Side-chain changes in a nanobody directed at a phosphohistidine phosphatase

A protein surface that mixes exposed leucines with arginines and glutamates poses a double problem: a binder has to cover the nonpolar groups while compensating any charges that it removes from water. The site studied here, formed by helices and neighbouring loops of a phosphohistidine phosphatase from Actinomycetes, was of this kind. All structures were predicted, and every gain or loss in binding was computed from them rather than measured.

The target sequence was: MAIAQHRLVIVRHAKSAWPEGVPDLRRPLGERGLRDAPAIGRWLRERIGQVDMVLCSPALRTRQTWELAAAELDDPPAPRFDDRVYAAGAGELLGVIRELPEDTGTAVVVGHNPALQDFVELLTGKALEMKTSAIAVVAWPRGWVDAAARVAVLEEHATPRG

The starting nanobody sequence was: DVQLVESGGGLVQAGGSLRLSCAASGFTFSLYSMYWGRQAPGKGREWVSGILPVDNKTAYASSVKGRFTISRDNAKNTLYLQMNNLKPEDTALYYCARSELLSFRVLDSEYDHWGQGTQVTVSS

Structure prediction before any mutation:
Amino acid sequence: MAIAQHRLVIVRHAKSAWPEGVPDLRRPLGERGLRDAPAIGRWLRERIGQVDMVLCSPALRTRQTWELAAAELDDPPAPRFDDRVYAAGAGELLGVIRELPEDTGTAVVVGHNPALQDFVELLTGKALEMKTSAIAVVAWPRGWVDAAARVAVLEEHATPRG
Amino acid sequence: DVQLVESGGGLVQAGGSLRLSCAASGFTFSLYSMYWGRQAPGKGREWVSGILPVDNKTAYASSVKGRFTISRDNAKNTLYLQMNNLKPEDTALYYCARSELLSFRVLDSEYDHWGQGTQVTVSS
């Protein structure tokens, strides 16, 4: 039995726009978000390095955030899209994380507030403001199946800007 | 409604130049990736060029690189293709297209809107 150190990198999408007549799911990044999303990728390259898995909301703004961030990484994995990352609250996200393969060392989740902000608080016990483009890195000494409230350690928090 | 309307095509002799325009309306032009494609008689669609909203980065098919230049004017909601040193094999219907993706080249199914096209005919 191996004890693995797991890291979850929690990313709120970059600043979005709401053009007239566009449903929420199809809202693109705005001009600020288009500048900031590459900065997320540069931060991940410098501070995180290897990313083993990416879970991404199917919303256009989260997909575009990751697409631009991934272009800055050396060998990013293809994202897995999961509807629960779009619609779920913090408790449901905990269930999603428990499903990750145990050989995943570092996973990225690209999603939305208030769910991501609430999720960081659920995992760590710390209330943390998650602005657009914000990143929270949390880790715990247990397997993904053992992810639980208030057992994670907040390792880093940043809000890269381009 | 999203509309893309191409213009500037015509008959030109080999070695000549044309500038194509694509007038866009019904969406926030500056936020979307835009593309030129072409369809020669009896052939499938061919990606020609793409331009991203991020820093207006561009890419080209190898067959046109160095001869064609894609550009956009966000204030006029207009996409351009400057075509220089035209060859008979450039004869095609040229169309502009939009995608929600932020890639230089996308699959045909990943364009979400495209225009009717403008004919370019290059005589020898």

Residues were numbered sequentially along each chain, without an antibody numbering scheme. In the starting model, all three binding loops of the nanobody met the target. Leu31 in CDR1 lay against target Gly30 and Glu31, while Pro53 and Val54 in CDR2 covered target Leu34. From CDR3, Glu100 paired with target Arg26, and Leu102 and Ser103 engaged the helix bearing target Glu67. Each mutant was compared with the baseline, meaning the best design up to that point.

Changing binder Leu102 to Phe gave a large predicted loss. The leucine had rested against target Gln64, Glu67 and Leu68, with a backbone hydrogen bond to Glu67. Phenylalanine kept the position nonpolar, but the mutant could not be placed reliably on the target, so its contacts offered no explanation.

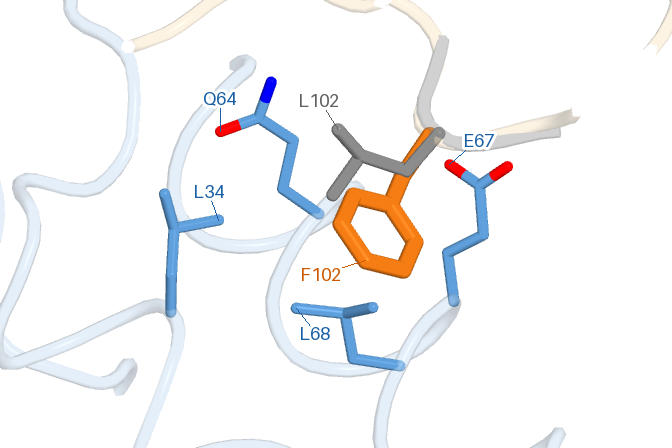
Leu102 to Phe is overlaid on the baseline pose, with the old side chain in gray, the new one in orange, and target Leu34, Gln64, Glu67 and Leu68 in blue. Dashes in these pictures mark polar contacts in a single prediction; the text follows the consensus of the predictions, so the two can differ.

Shortening binder Glu100 to Asp also produced a large predicted loss. Besides its salt bridge to target Arg26, the glutamate had touched Leu60 and formed a backbone hydrogen bond with Gln64. Aspartate carries the same charge on a chain one methylene shorter. Reach may have mattered in this particular baseline, although there was no dependable model of the mutant complex to confirm it.

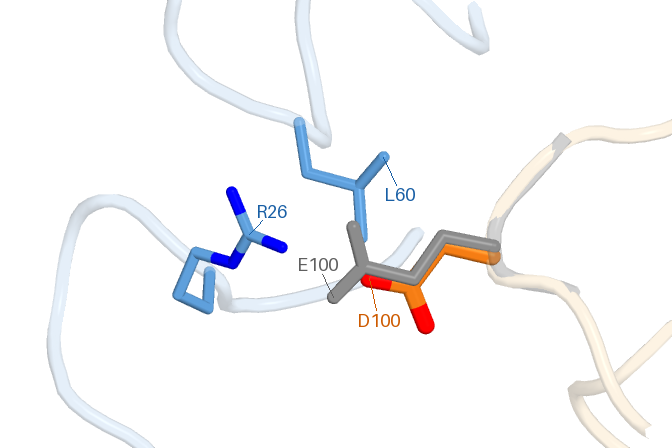
Glu100 to Asp is superimposed on the baseline pose beside target Arg26 and Leu60.

In CDR2, the mutation of Val54 to Tyr led to a large predicted loss. Valine had made a compact hydrophobic contact with target Leu34 and Leu68. The mutant's position was uncertain, but a long aromatic side chain with a polar tip plausibly fitted those leucines less well.

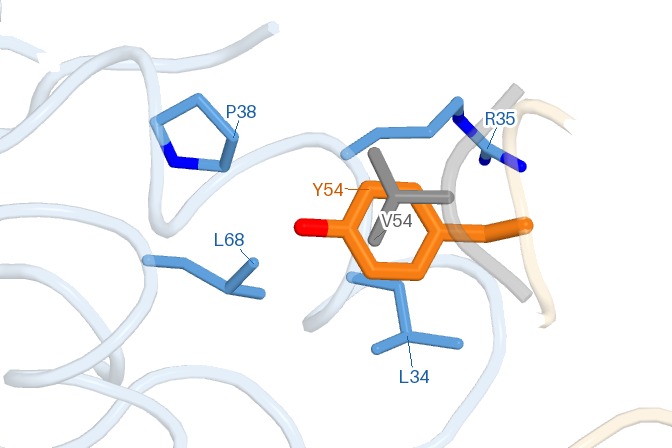
Val54 to Tyr is drawn on the baseline pose with target Leu34, Arg35, Pro38 and Leu68.

A large predicted loss followed the mutation of binder Leu102 to Asn, and no clear binding geometry emerged. Asparagine is close to leucine in size, but its amide is costly to bury without hydrogen-bond partners. It was probably a poor substitute against target Leu68 and the aliphatic parts of Gln64 and Glu67.

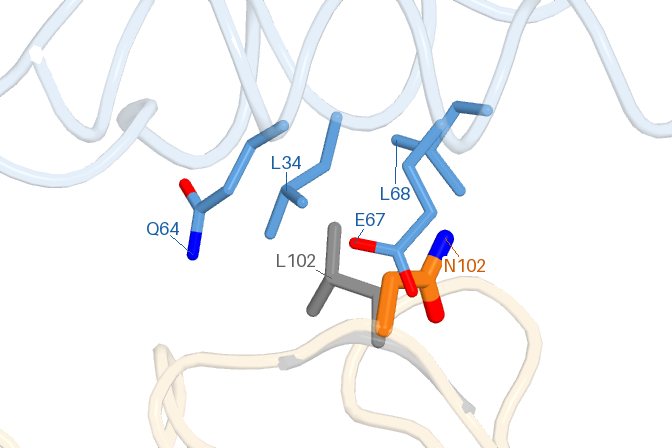
Leu102 to Asn is placed on the baseline pose among target Leu34, Gln64, Glu67 and Leu68.

Mutating binder Val54 to Ile caused a large predicted loss. Isoleucine preserves the branching and hydrophobicity of valine and adds only one carbon, yet the complex was no longer modelled with confidence. Together with the tyrosine result, this suggested little spare room where valine met target Leu34 and Leu68.

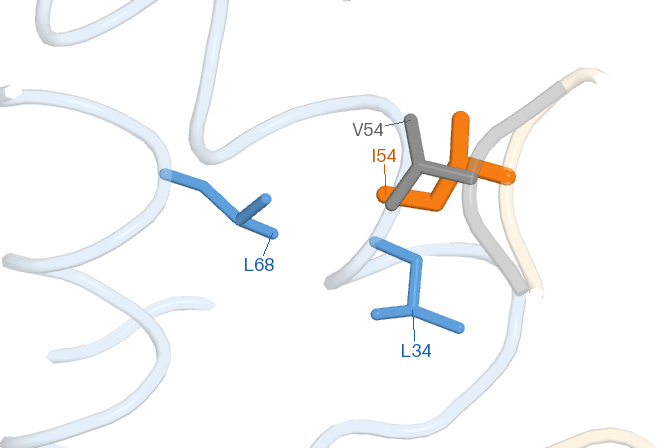
Val54 to Ile is overlaid on the baseline pose next to target Leu34 and Leu68.

The CDR3 mutation Leu101 to Tyr came out as a large predicted loss. Leucine had only grazed target Arg63 and Glu67. A tyrosine could in principle lie along such side chains or hydrogen-bond to them, but the mutant had no well-defined placement, and the slight original contact did not account for the result.

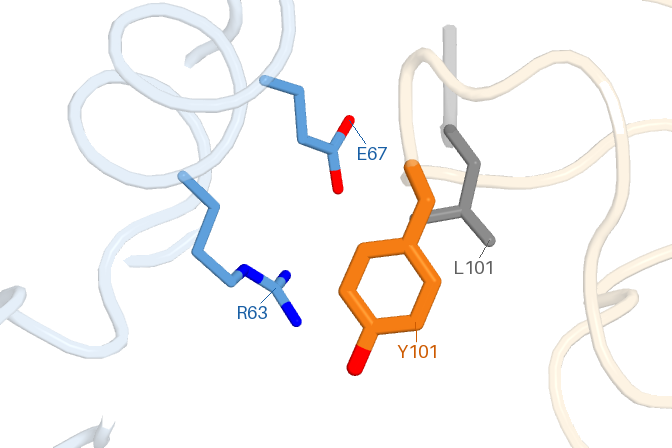
Leu101 to Tyr is shown with target Arg63 and Glu67.

For Thr28 to Asp, in CDR1, the outcome was a large predicted loss. The threonine had sat at the edge of the interface, just brushing target Pro19, which offers no charge to complement a carboxylate. The mutant gave no trustworthy complex, and the sensitivity of so peripheral a position remained unexplained.

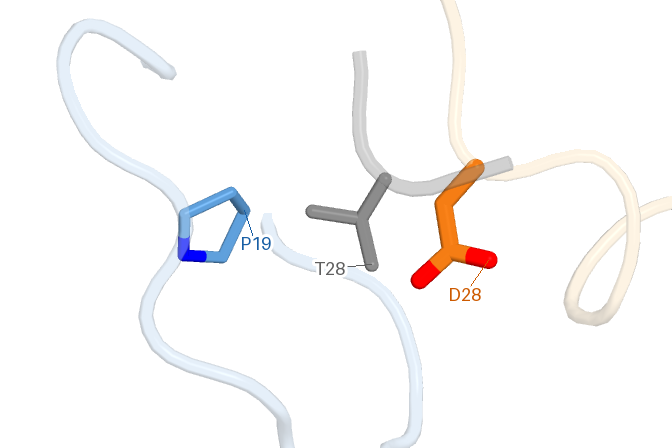
Thr28 to Asp appears alongside target Pro19.

Converting binder Leu102 to Tyr resulted in a large predicted loss. The leucine's contacts with target Gln64, Glu67 and Leu68 gave way to an unresolved arrangement. As with asparagine, the cost may have come from bringing a polar group into a largely nonpolar contact.

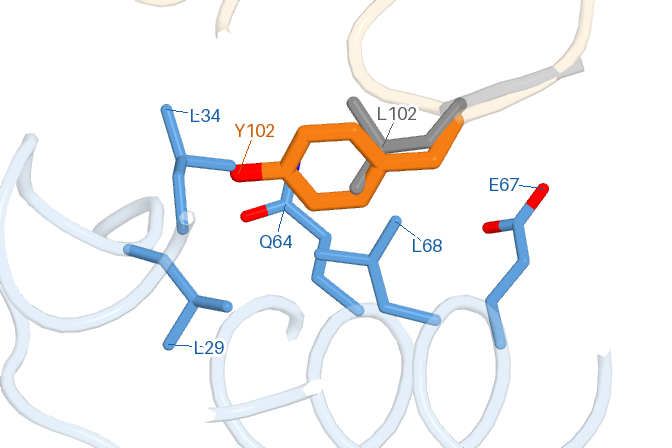
Leu102 to Tyr is superimposed on the baseline pose with target Leu29, Leu34, Gln64, Glu67 and Leu68.

The binder mutant Val54 to Arg showed a large predicted loss and could not be positioned with any certainty. A long, charged side chain was presumably ill suited to replace valine against target Leu34 and Leu68. Aromatic, aliphatic and basic replacements had now all fared poorly here, and all were larger than valine.

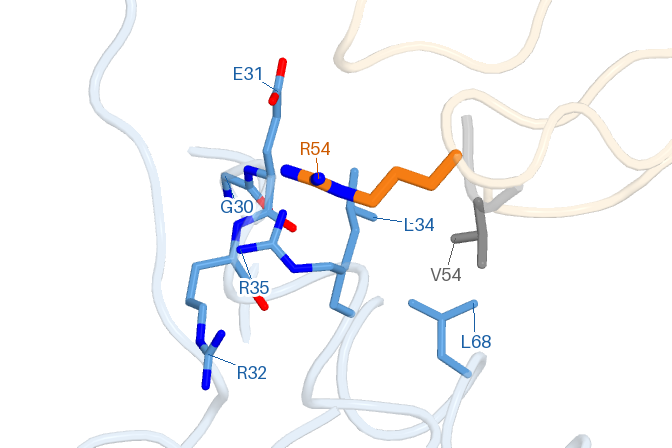
Val54 to Arg is drawn on the baseline pose amid target residues including Glu31, Arg32, Leu34, Arg35 and Leu68.

In CDR1, changing Leu31 to Ile gave a predicted loss, though a less severe one than those before it. Leucine had lain over target Gly30 and Glu31, where the absence of a glycine side chain allows a close approach to the backbone. Moving the branch point nearer the binder's main chain may have spoiled that fit, but the mutant's geometry was too uncertain to tell.

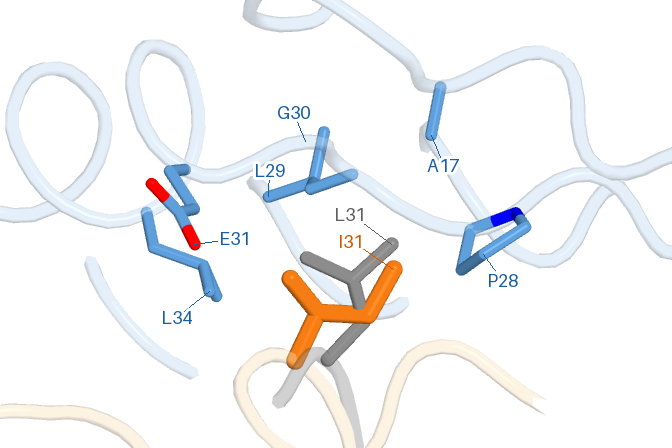
Leu31 to Ile is shown with target Ala17, Pro28, Leu29, Gly30, Glu31 and Leu34.

Binder Leu101 to Lys brought a large predicted loss. The leucine's faint contacts had been with oppositely charged target residues, Arg63 and Glu67, so a lysine drawn toward the glutamate might also have been repelled by the arginine. No reliable complex was obtained to test that reading.

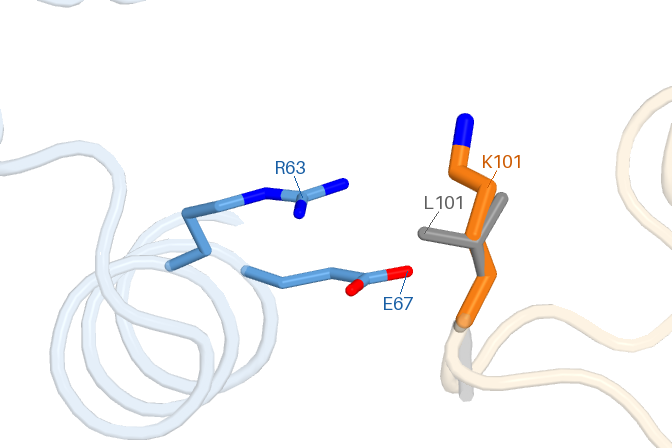
Leu101 to Lys is placed on the baseline pose near target Arg63 and Glu67.

With binder Leu102 changed to Arg, the result was a large predicted loss. Although target Glu67 was a possible partner for the new charge, no convincing binding mode replaced the leucine's packing. This supported the inference that the position, next to target Leu68, called for a nonpolar side chain.

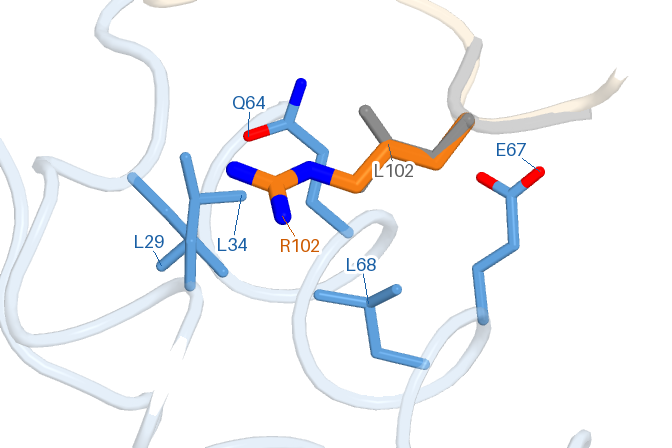
Leu102 to Arg is overlaid on the baseline pose with target Leu29, Leu34, Gln64, Glu67 and Leu68.

The mutation of binder Leu31 to Met yielded a large predicted loss and left the complex poorly defined. Methionine is hydrophobic, but unbranched and more flexible than leucine. Since isoleucine had also lost ground, the contact with target Gly30 and Glu31 appeared to depend on shape as well as hydrophobicity.

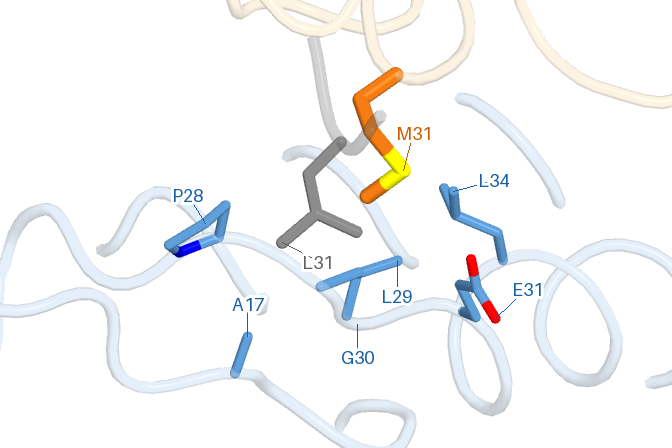
Leu31 to Met appears with target Ala17, Pro28, Leu29, Gly30, Glu31 and Leu34.

Changing Glu110 to Tyr, in CDR3, gave a predicted gain. Neither residue made a consistent contact with the target, but elsewhere in the loop binder Glu100 acquired a salt bridge to target Arg63. The effect therefore seemed indirect: exchanging a negative charge for an aromatic ring may have altered how CDR3 was held and presented. This mutant became the baseline.

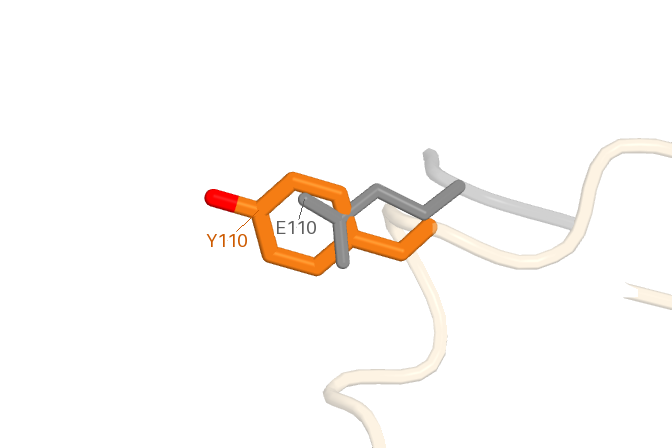
Glu110 to Tyr is shown with no target residue near enough to be drawn.

On the baseline containing Tyr110, binder Leu102 to Phe left predicted binding essentially unchanged. The ring retained the contacts with target Gln64, Glu67 and Leu68 and extended to Leu34, and the backbone hydrogen bond to Glu67 survived. Binder Ser103, however, lost a hydrogen bond to target Glu67, which may have offset the added packing. The same mutation had been very costly in the starting design, so tolerance of the ring evidently depended on the rest of the loop. Leu102 was retained.

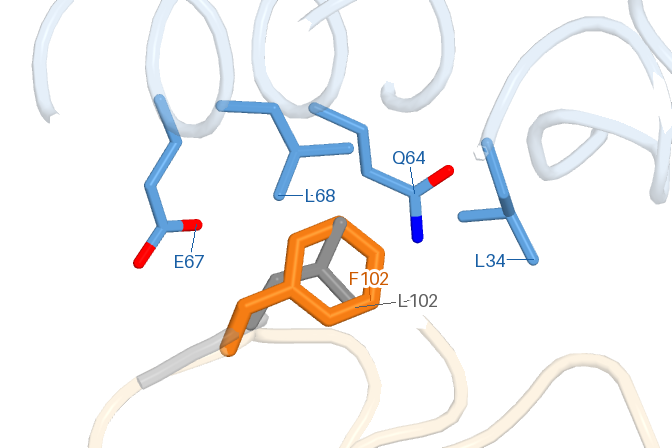
Leu102 to Phe is shown among target Leu34, Gln64, Glu67 and Leu68.

A predicted gain came from mutating binder Leu101 to Trp. In the baseline the leucine had scarcely reached target Glu67, whereas tryptophan lay against both Arg63 and Glu67. In addition, binder Leu102 now contacted target Leu34, and binder Arg105 formed a salt bridge with target Glu67. The broad indole probably suited these long charged side chains because it could cover them without adding a charge of its own. Tyrosine had been tried here only before Tyr110 was present, so its different outcome could have reflected either the ring or the background. Trp101 joined Tyr110 in the baseline.

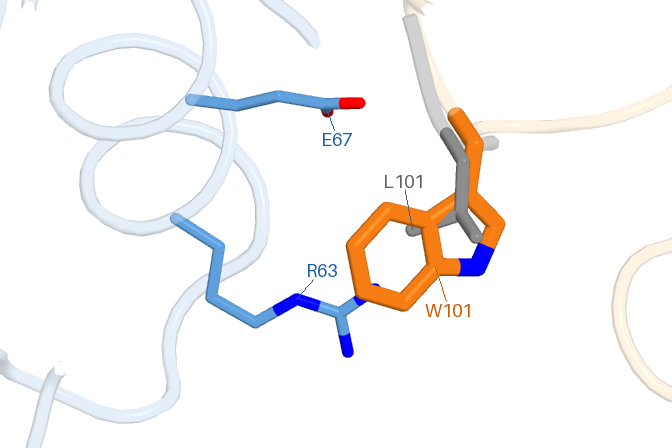
Leu101 to Trp is pictured beside target Arg63 and Glu67.

Binder Glu100 to Asp, made on this new baseline, produced a predicted gain. In the model containing Trp101, the glutamate had paired with target Arg26 but no longer with Arg63. Aspartate bridged both arginines while preserving the contact with Leu60 and the backbone hydrogen bond to Gln64. The shorter, less flexible chain may have held the carboxylate in a better position between the positive charges. Because this mutation had caused a large predicted loss in the starting design, its benefit appeared to rely on Tyr110, Trp101 or both. Asp100 was carried forward.

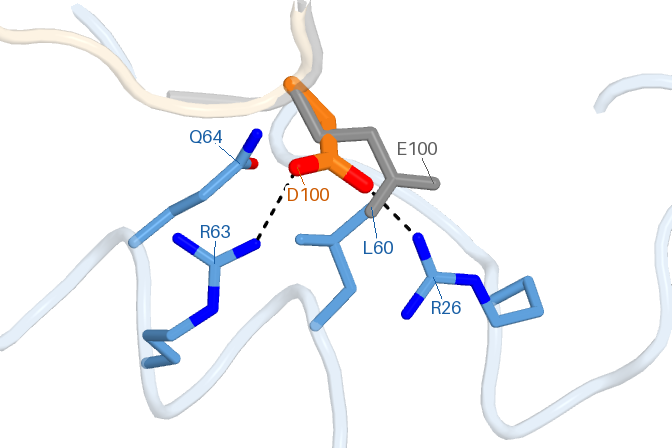
Glu100 to Asp is shown with target Arg26, Leu60, Arg63 and Gln64.

Mutating binder Trp101 to Asn led to a large predicted loss. Asparagine formed a hydrogen bond with target Arg63 but gave up the indole's packing against Arg63 and Glu67. A hydrogen bond that competes with water was probably too little compensation for that much contact surface, and the baseline kept Trp101.

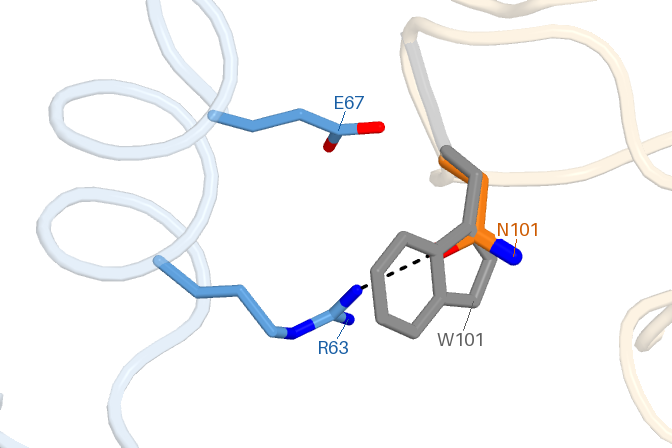
Trp101 to Asn appears next to target Arg63 and Glu67.

The best design overall combined Glu110 to Tyr, Leu101 to Trp and Glu100 to Asp, all in CDR3. It represented a large predicted gain over the starting nanobody, and its interface was modelled with moderate confidence.

Its sequence was: DVQLVESGGGLVQAGGSLRLSCAASGFTFSLYSMYWGRQAPGKGREWVSGILPVDNKTAYASSVKGRFTISRDNAKNTLYLQMNNLKPEDTALYYCARSDWLSFRVLDSYYDHWGQGTQVTVSS

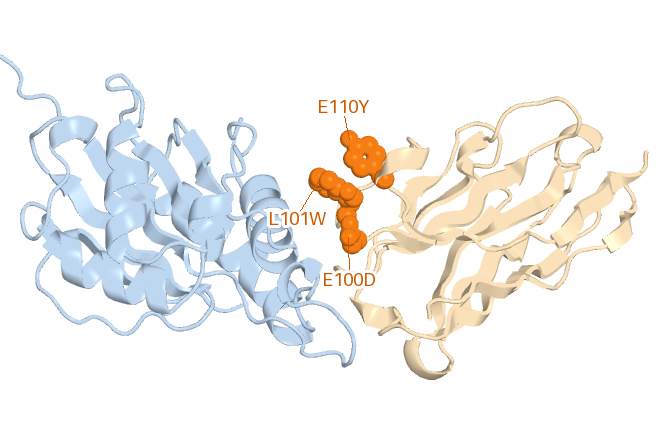
The whole final complex is shown with the target in pale blue, the binder in pale orange, and the side chains that differ from the start as orange spheres.

Taken together, the predictions favored a binder whose CDR3 complemented the charged part of the site. This meant a short acidic side chain at position 100 to pair with target Arg26 and Arg63, and a tryptophan at 101 to cover Arg63 and Glu67. Binder Ser103 and Arg105 served as hydrogen-bond and salt-bridge partners for target Glu67. Tyrosine was preferred to glutamate at 110, outside the direct interface, and the advantage of Asp100 was seen only with Tyr110 and Trp101 in place.

For the remainder of the site, the predictions favored closely fitting nonpolar groups: valine at binder position 54 against target Leu34 and Leu68, and leucine at 102 against those same residues and Gln64, with phenylalanine tolerated once Tyr110 was present. Leucine was preferred at 31, over target Gly30 and Glu31, while binder Tyr32, which was never varied, rested on target Pro28. The changes to avoid, judged mostly on the starting design, were larger residues at 54, polar or charged residues at 102, isoleucine or methionine at 31, aspartate at 28, and lysine, tyrosine or asparagine at 101.